User: The target is an HTH cro/C1-type domain-containing protein.

Target sequence: MKTDTQIRHVTKPGANLFLELGFPRAEAKRLQAASQKQINDTKRLKEQLMDELAAWIEQHQLKQADAAEILMVSRSRVSDVMNRKTSKVTIDTLVEMLSRIGKPVRLVIGR

Starting minibinder: SMSLKETRRFARLNTRRIIELERSGDPDNAILAEQIKKGLEREIRKMKGARREAALEAVAEAEAEAQ

Structure prediction before any mutation:
């Protein structure tokens, strides 16, 4: 017996969650596209932040346990950063971690 | 256009899904929940009279059930 304990978007290839939820076809298409774009954009941003943290850890030759102490997060969170597990870490947490090592994040808002 | 029954079902289904996604702890699900919420609000804004009232009531009932 296979169990899936995670709650996530479960959609067949080509399926649209918003159609399944009963939205009109045009609106469902628009919501699906907006959702995917936001998910992708957020992932890219998290990867950039994680790259900076990982580079800092490598530059200072820190063990993950030592990095966790400095960054004030769990060892699991440091591992998530090193393995680019963007679904496990929030942007807020990544920004806090960078601030703690003297690398405050400055936002540039696109058009 | 949806009947009152269909309207209640739509509002209930979407509200329960939003809550499920928000409770999952997955950031991608939080994004989906936000988009469903925006879509639901937009659809309710298009509704008038009894239909809008039924939708809002169904949202409130689904939120209460999730407590």
């Amino acid at each position: 017996m296979k169990t899936d304990t995670q709650i996530r978007h479960v959609t067949k290839p080509g399926a649209n969650l918003f159609l399944e939820l009963g939205f009109p076809r045009a609106e469902a298409k628009r919501l699906q596209a907006a959702s995917q774009k936001q998910i992708n954009d957020t992932k890219r941003l998290k990867e950039q932040l994680m790259d900076e943290l990982a580079a800092w850890i490598e530059q200072h030759q820190l063990k993950q346990a030592d990095a966790a102490e400095i960054l004030m997060v769990s060892r699991s969170r440091v591992s998530d950063v090193m393995n680019r597990k963007t679904s496990k870490v929030t942007i807020d947490t990544l920004v806090e971690m960078l601030s703690r090592i003297g690398k405050p994040v400055r936002l540039v808002i696109g058009r | 256009s949806m009947s009152l029954k269909e309207t209640r079902r739509f509002a209930r289904l979407n509200t329960r899904r939003i809550i499920e996604l928000e409770r999952s702890g997955d950031p991608d699900n939080a994004i989906l929940a936000e988009q469903i919420k925006k879509g639901l609000e937009r659809e309710i804004r298009k509704m008038k009279g009894a239909r809008r009232e039924a939708a809002l009531e169904a949202v409130a009932e689904a939120e209460a059930e999730a407590q």

Advisor: All structures and outcomes here are computed predictions, with no binding measurements behind them.

User: What happens with L21M+N29W+L32N in the binder?

Advisor: The prediction is about level, so the starting design stays. In binder helix 2, Leu32 lies against target Ile39, whereas Asn32 meets target Leu17 and hydrogen-bonds to Ser35. Met21, in helix 1, also reaches Leu17, while Trp29 finds no lasting partner. Binder Gln35 loses its hydrogen bond to target Gln38, so gains and losses may cancel.

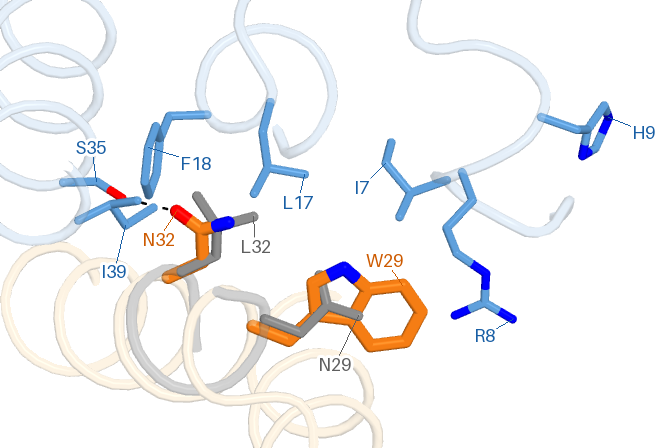
L32N and N29W with target Leu17, Ser35 and Ile39, showing old side chains in gray, new ones in orange and target residues in blue. Here and below, any dashes link polar atoms that lie close in one sampled model; a bond that most other predictions lack is treated as absent in the text.

User: What about N29T+I31H+E34N?

Advisor: It ranks far lower, and the binder cannot be placed reliably. These helix 2 swaps replace Ile31, which rests against target Gln38 and Ile39, Glu34, which hydrogen-bonds to Gln38, and the peripheral Asn29. Losing isoleucine's nonpolar surface could matter, but no swap is isolated.

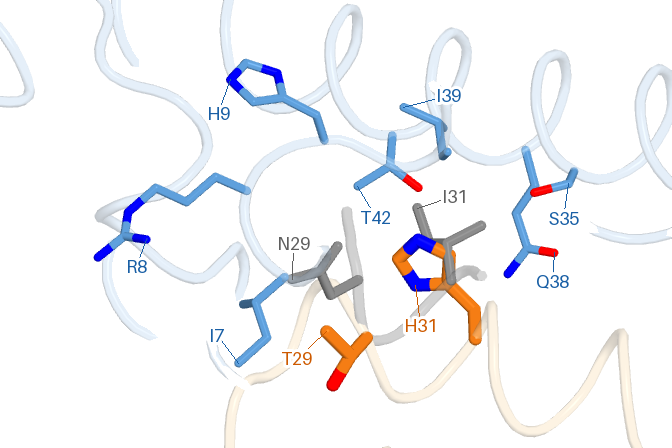
I31H and N29T with target residues including Gln38 and Ile39.

User: How does E20D+E34I+R42Q fare?

Advisor: This is a much poorer predicted binder, with no dependable placement. Binder Glu20 only grazes target Ile7. However, isoleucine cannot make Glu34's hydrogen bond to target Gln38, and glutamine lacks the charge for Arg42's salt bridge to target Glu27. Either loss might contribute.

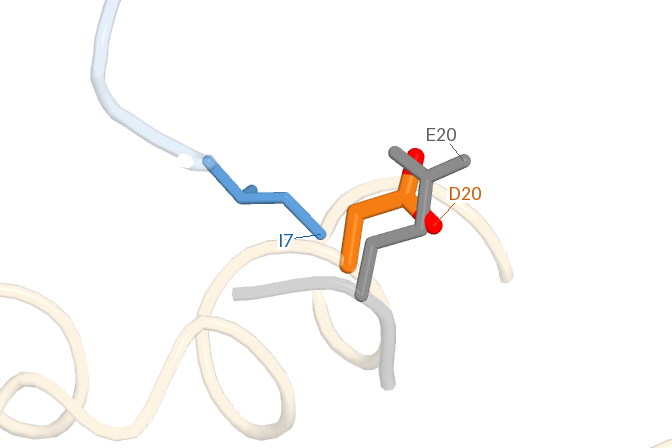
E20D overlaid on the earlier pose, with target Ile7.

User: And Q35P alone?

Advisor: It comes out far behind in the prediction. Binder Gln35 touches target Phe18 and Ser35 and hydrogen-bonds to Gln38, while proline keeps only the Phe18 contact. Proline also lacks the backbone NH that a helix relies on, so it may distort helix 2.

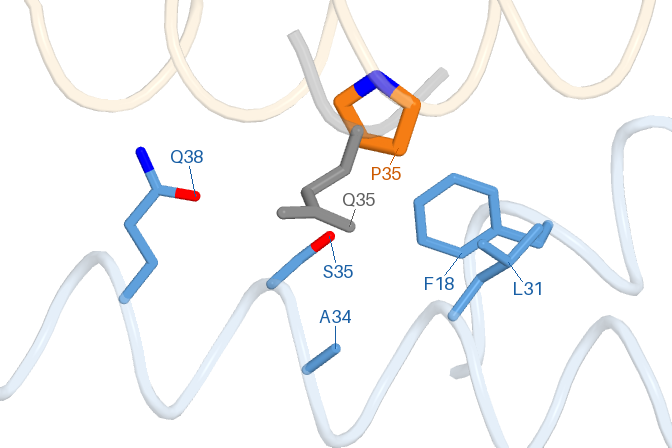
Q35P with target Phe18, Ser35 and Gln38.

User: What does N29D+E43S+K46R do?

Advisor: The design ranks far lower, and its position on the target becomes uncertain. Of these helix 2 residues, only Glu43 has a substantial contact, against target Phe23 and Pro24. Serine would cover less of that surface, but the contacts do not clearly explain so large a drop.

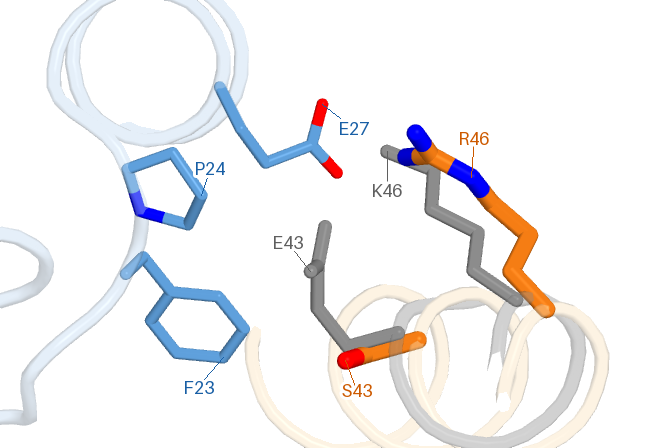
E43S and K46R overlaid on the earlier pose, with target Phe23, Pro24 and Glu27.

User: The next step is F10Y. How does it compare?

Advisor: It is a far poorer predicted binder. Phe10, in binder helix 1, sits against target Leu21, Gly22 and Phe23. With tyrosine the binder shifts, and this residue meets target Met72 and Arg100 instead. The added hydroxyl may be a poor match for the largely nonpolar original patch.

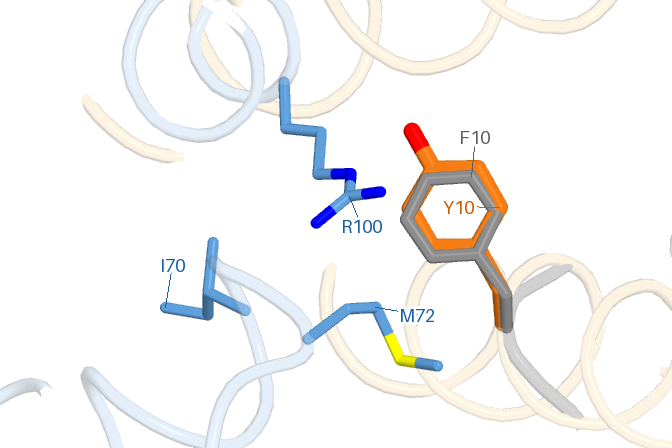
F10Y with target Ile70, Met72 and Arg100, the old binder overlaid on the new pose.

User: What comes of D26I+I36E+R42E?

Advisor: It falls far behind in the prediction, without a trustworthy arrangement. Asp26, in a binder loop, only brushes the target. Binder Ile36 nestles against target Phe18 and Leu21, where glutamate would bring charge into a hydrophobic patch. Binder Glu42 would also face target Glu27 with a like charge. Both are plausible causes.

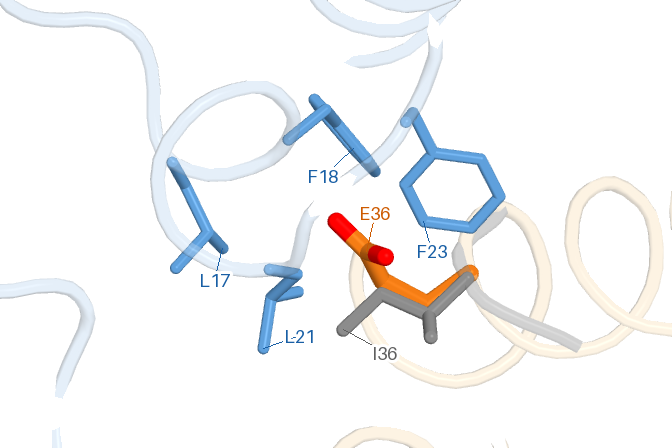
I36E overlaid on the earlier pose, with target Leu17, Phe18, Leu21 and Phe23.

User: And F10Y+E34M+R42Y?

Advisor: This ranks far lower. The binder sits differently, with Tyr10 against target Met72 and Arg100, and Tyr42 against target Ser99 and Pro104 instead of Glu27. Met34 has no stable contact to replace the hydrogen bond to target Gln38. Since F10Y alone also moves the binder, it may be enough to explain this.

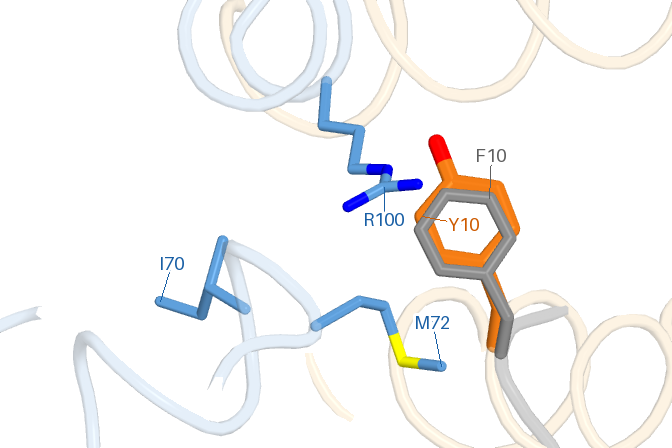
F10Y with target Ile70, Met72 and Arg100, the old binder overlaid on the new pose.

User: How about F10M+P27A+R42K?

Advisor: The variant is a much poorer predicted binder, and no convincing complex emerges. It replaces Phe10's ring beside target Phe23, Pro27 against target Ser87, and Arg42 opposite target Glu27. Methionine stays nonpolar and lysine stays positive, so the size of the loss has no obvious explanation.

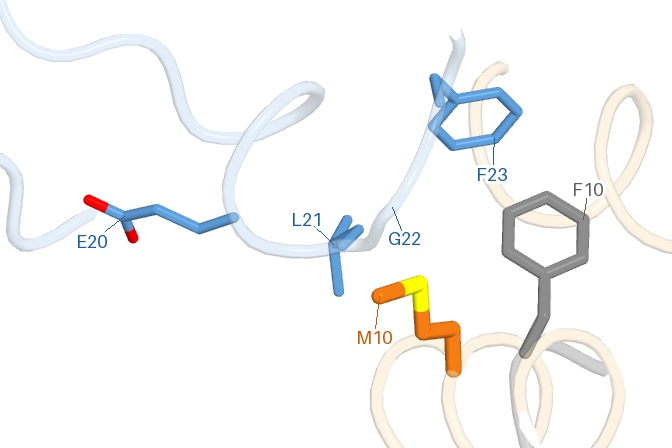
F10M overlaid on the earlier pose, with target Leu21, Gly22 and Phe23.

User: What happens with Q35F?

Advisor: It comes out ahead in the prediction and becomes the best design so far. Binder Phe35 gives up glutamine's hydrogen bond but lies against target Phe18, Ala34, Ser35 and Gln38. A broad aromatic ring probably fills this partly hydrophobic surface better than either glutamine or proline.

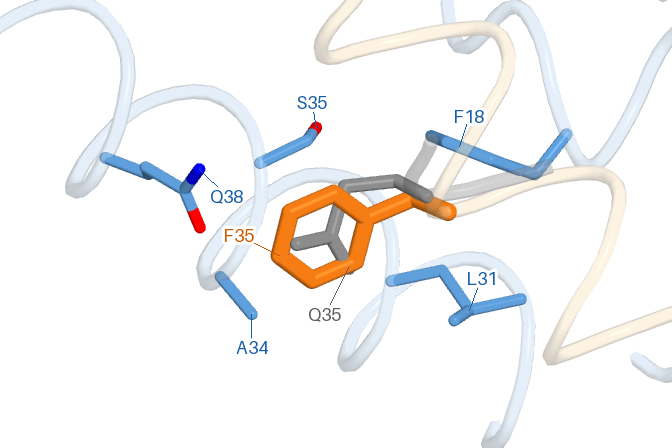
Q35F with target Phe18, Ala34, Ser35 and Gln38.

User: What does adding N14S+P27L+K37R do?

Advisor: The result is a better predicted binder, and all three swaps carry forward with Q35F. Where binder Pro27 touches only target Ser87, Leu27 extends over Ser87, Lys88, Val89 and Thr90. It also forms a backbone hydrogen bond with Ser87, plausibly through the NH that proline lacks, and binder Asp26 gains a hydrogen bond there too.

In helix 1, Ser14 gives up Asn14's hydrogen bond to the backbone of target Leu21. Binder Phe10 and Leu13 loosen from Leu21, while Arg17 gains target Leu17. Binder Arg37, like the lysine before it, has no regular partner. Leu27 looks influential, but this step cannot apportion credit.

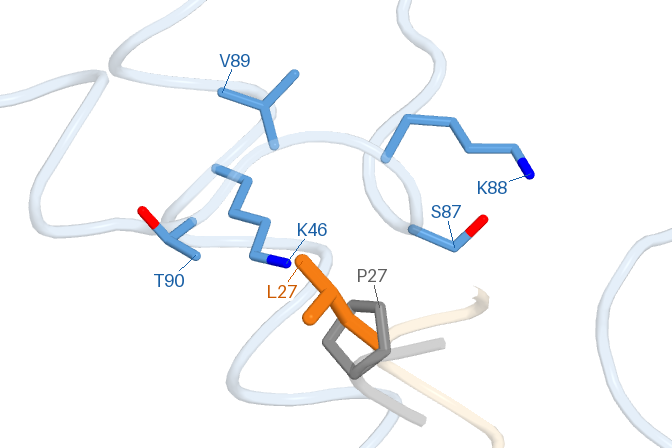
P27L with target Ser87, Lys88, Val89 and Thr90.

User: Then what about L27A?

Advisor: It ranks lower than the best design so far, so Leu27 stays. Alanine keeps the backbone hydrogen bond and contact with target Ser87 but cannot reach Lys88, Val89 or Thr90. This suggests that leucine's longer nonpolar side chain contributes in its own right.

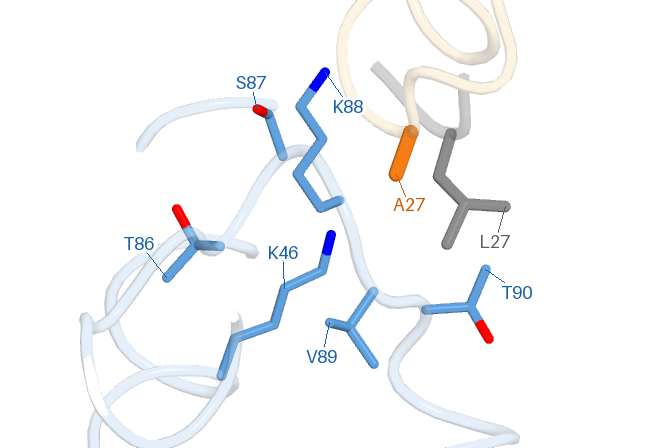
L27A with target Ser87, Lys88, Val89 and Thr90.

User: How does F10L+I36T+R42N fare?

Advisor: It ranks about the same and is not carried forward. Binder Leu10 preserves the contacts with target Gly22 and Phe23. Thr36 only skims target Phe18, Leu21 and Phe23, which Ile36 presses against, and Asn42 gives up the salt bridge to target Glu27. Neither isoleucine nor that bridge appears essential in this background.

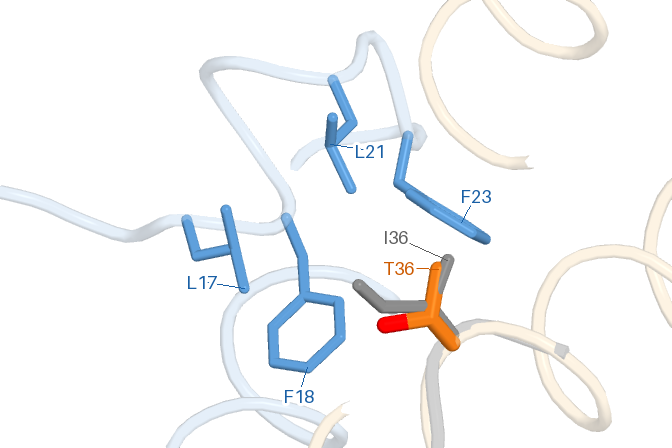
I36T with target Leu17, Phe18, Leu21 and Phe23.

User: And F10Y+R17Q+I31Q?

Advisor: This comes out far behind in the prediction. Binder Tyr10 stays against target Gly22 and Phe23 this time. Gln17 keeps target Leu21 but trades Arg17's contact with Leu17 for Ile7. Gln31 keeps target Ile39, loses Gln38 and hydrogen-bonds to Thr42. Added polarity at binder positions 10 and 31 may be costly, though the contacts single out no cause.

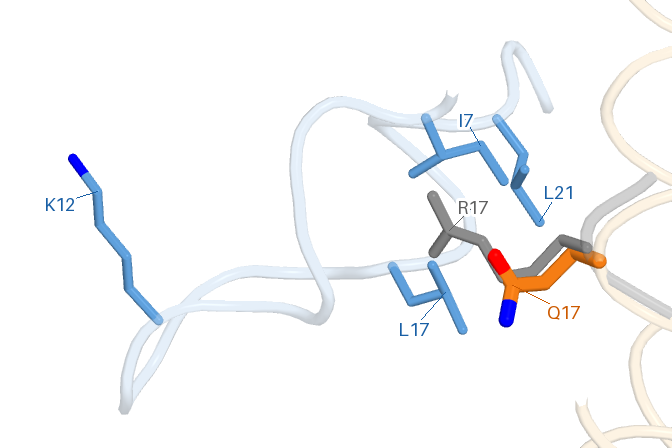
R17Q with target Ile7, Leu17 and Leu21.

User: What about L13I+I31N+I36Q?

Advisor: It is a far poorer predicted binder, with no reliable placement. Binder Leu13 is only marginally near target Leu21. The other swaps put polar amides where isoleucines meet target Ile39 and the Phe18, Leu21 and Phe23 patch. Weakening both hydrophobic contacts together is a likely explanation.

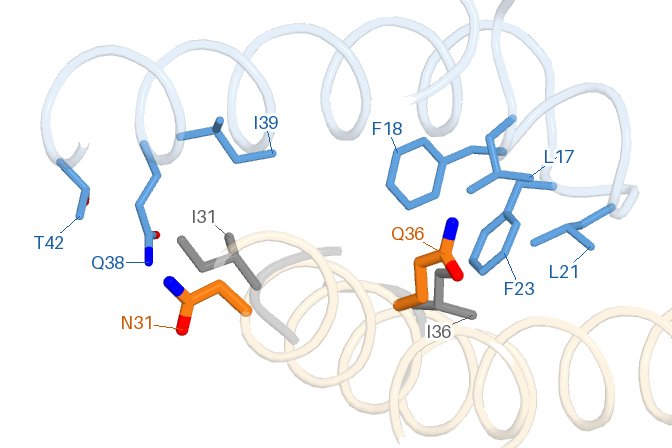
I36Q and I31N overlaid on the earlier pose, with target Phe18, Leu21, Phe23, Gln38 and Ile39.

User: What does E43D do?

Advisor: The prediction is essentially unchanged, and Glu43 stays. The shorter aspartate loses contact with target Phe23 and Pro24 while remaining near the like-charged Glu27. Binder Arg42 also loses its salt bridge, again suggesting that this pairing adds little here.

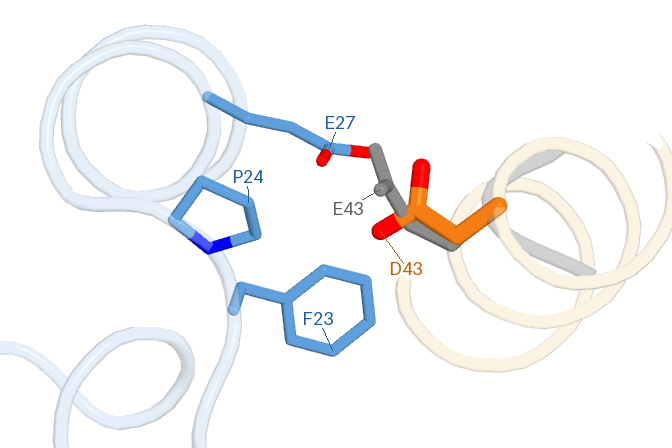
E43D with target Phe23, Pro24 and Glu27.

User: Which design is best overall?

Advisor: The one carrying N14S+P27L+Q35F+K37R, which ranks far higher than the start and has a confidently predicted interface.

Final sequence: SMSLKETRRFARLSTRRIIELERSGDLDNAILAEFIRKGLEREIRKMKGARREAALEAVAEAEAEAQ

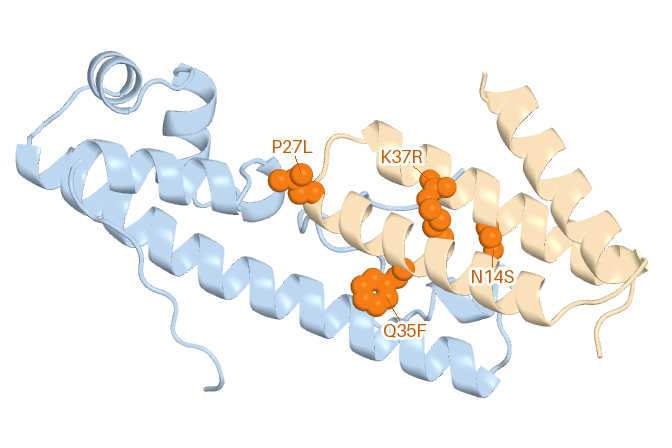
The whole final complex, with the target pale blue, the binder pale orange and side chains that differ from the start as orange spheres.

User: What does this target want from a binder?

Advisor: The predictions favor nonpolar coverage, mostly from binder helix 2. The clearest preferences are an aromatic ring at position 35, against target Phe18 and Ala34, and leucine over alanine at 27, spanning target Ser87 to Thr90 with a backbone hydrogen bond to Ser87.

Binder Ile31 and Leu32 cover target Ile39, Ile36 meets target Phe18, Leu21 and Phe23, and Arg17 rests against target Leu17 and Leu21. Binder position 10 suits phenylalanine, or apparently leucine, beside target Gly22 and Phe23. The charged pair at binder positions 42 and 43 seems more adaptable in the improved design, and Asn32 is tolerated in one earlier combination.

The predictions disfavor proline at 35 and tyrosine at 10. Polar replacements at 31, and glutamate or glutamine at 36, also look worth avoiding, although that evidence comes only from combined swaps, and threonine at 36 is tolerated.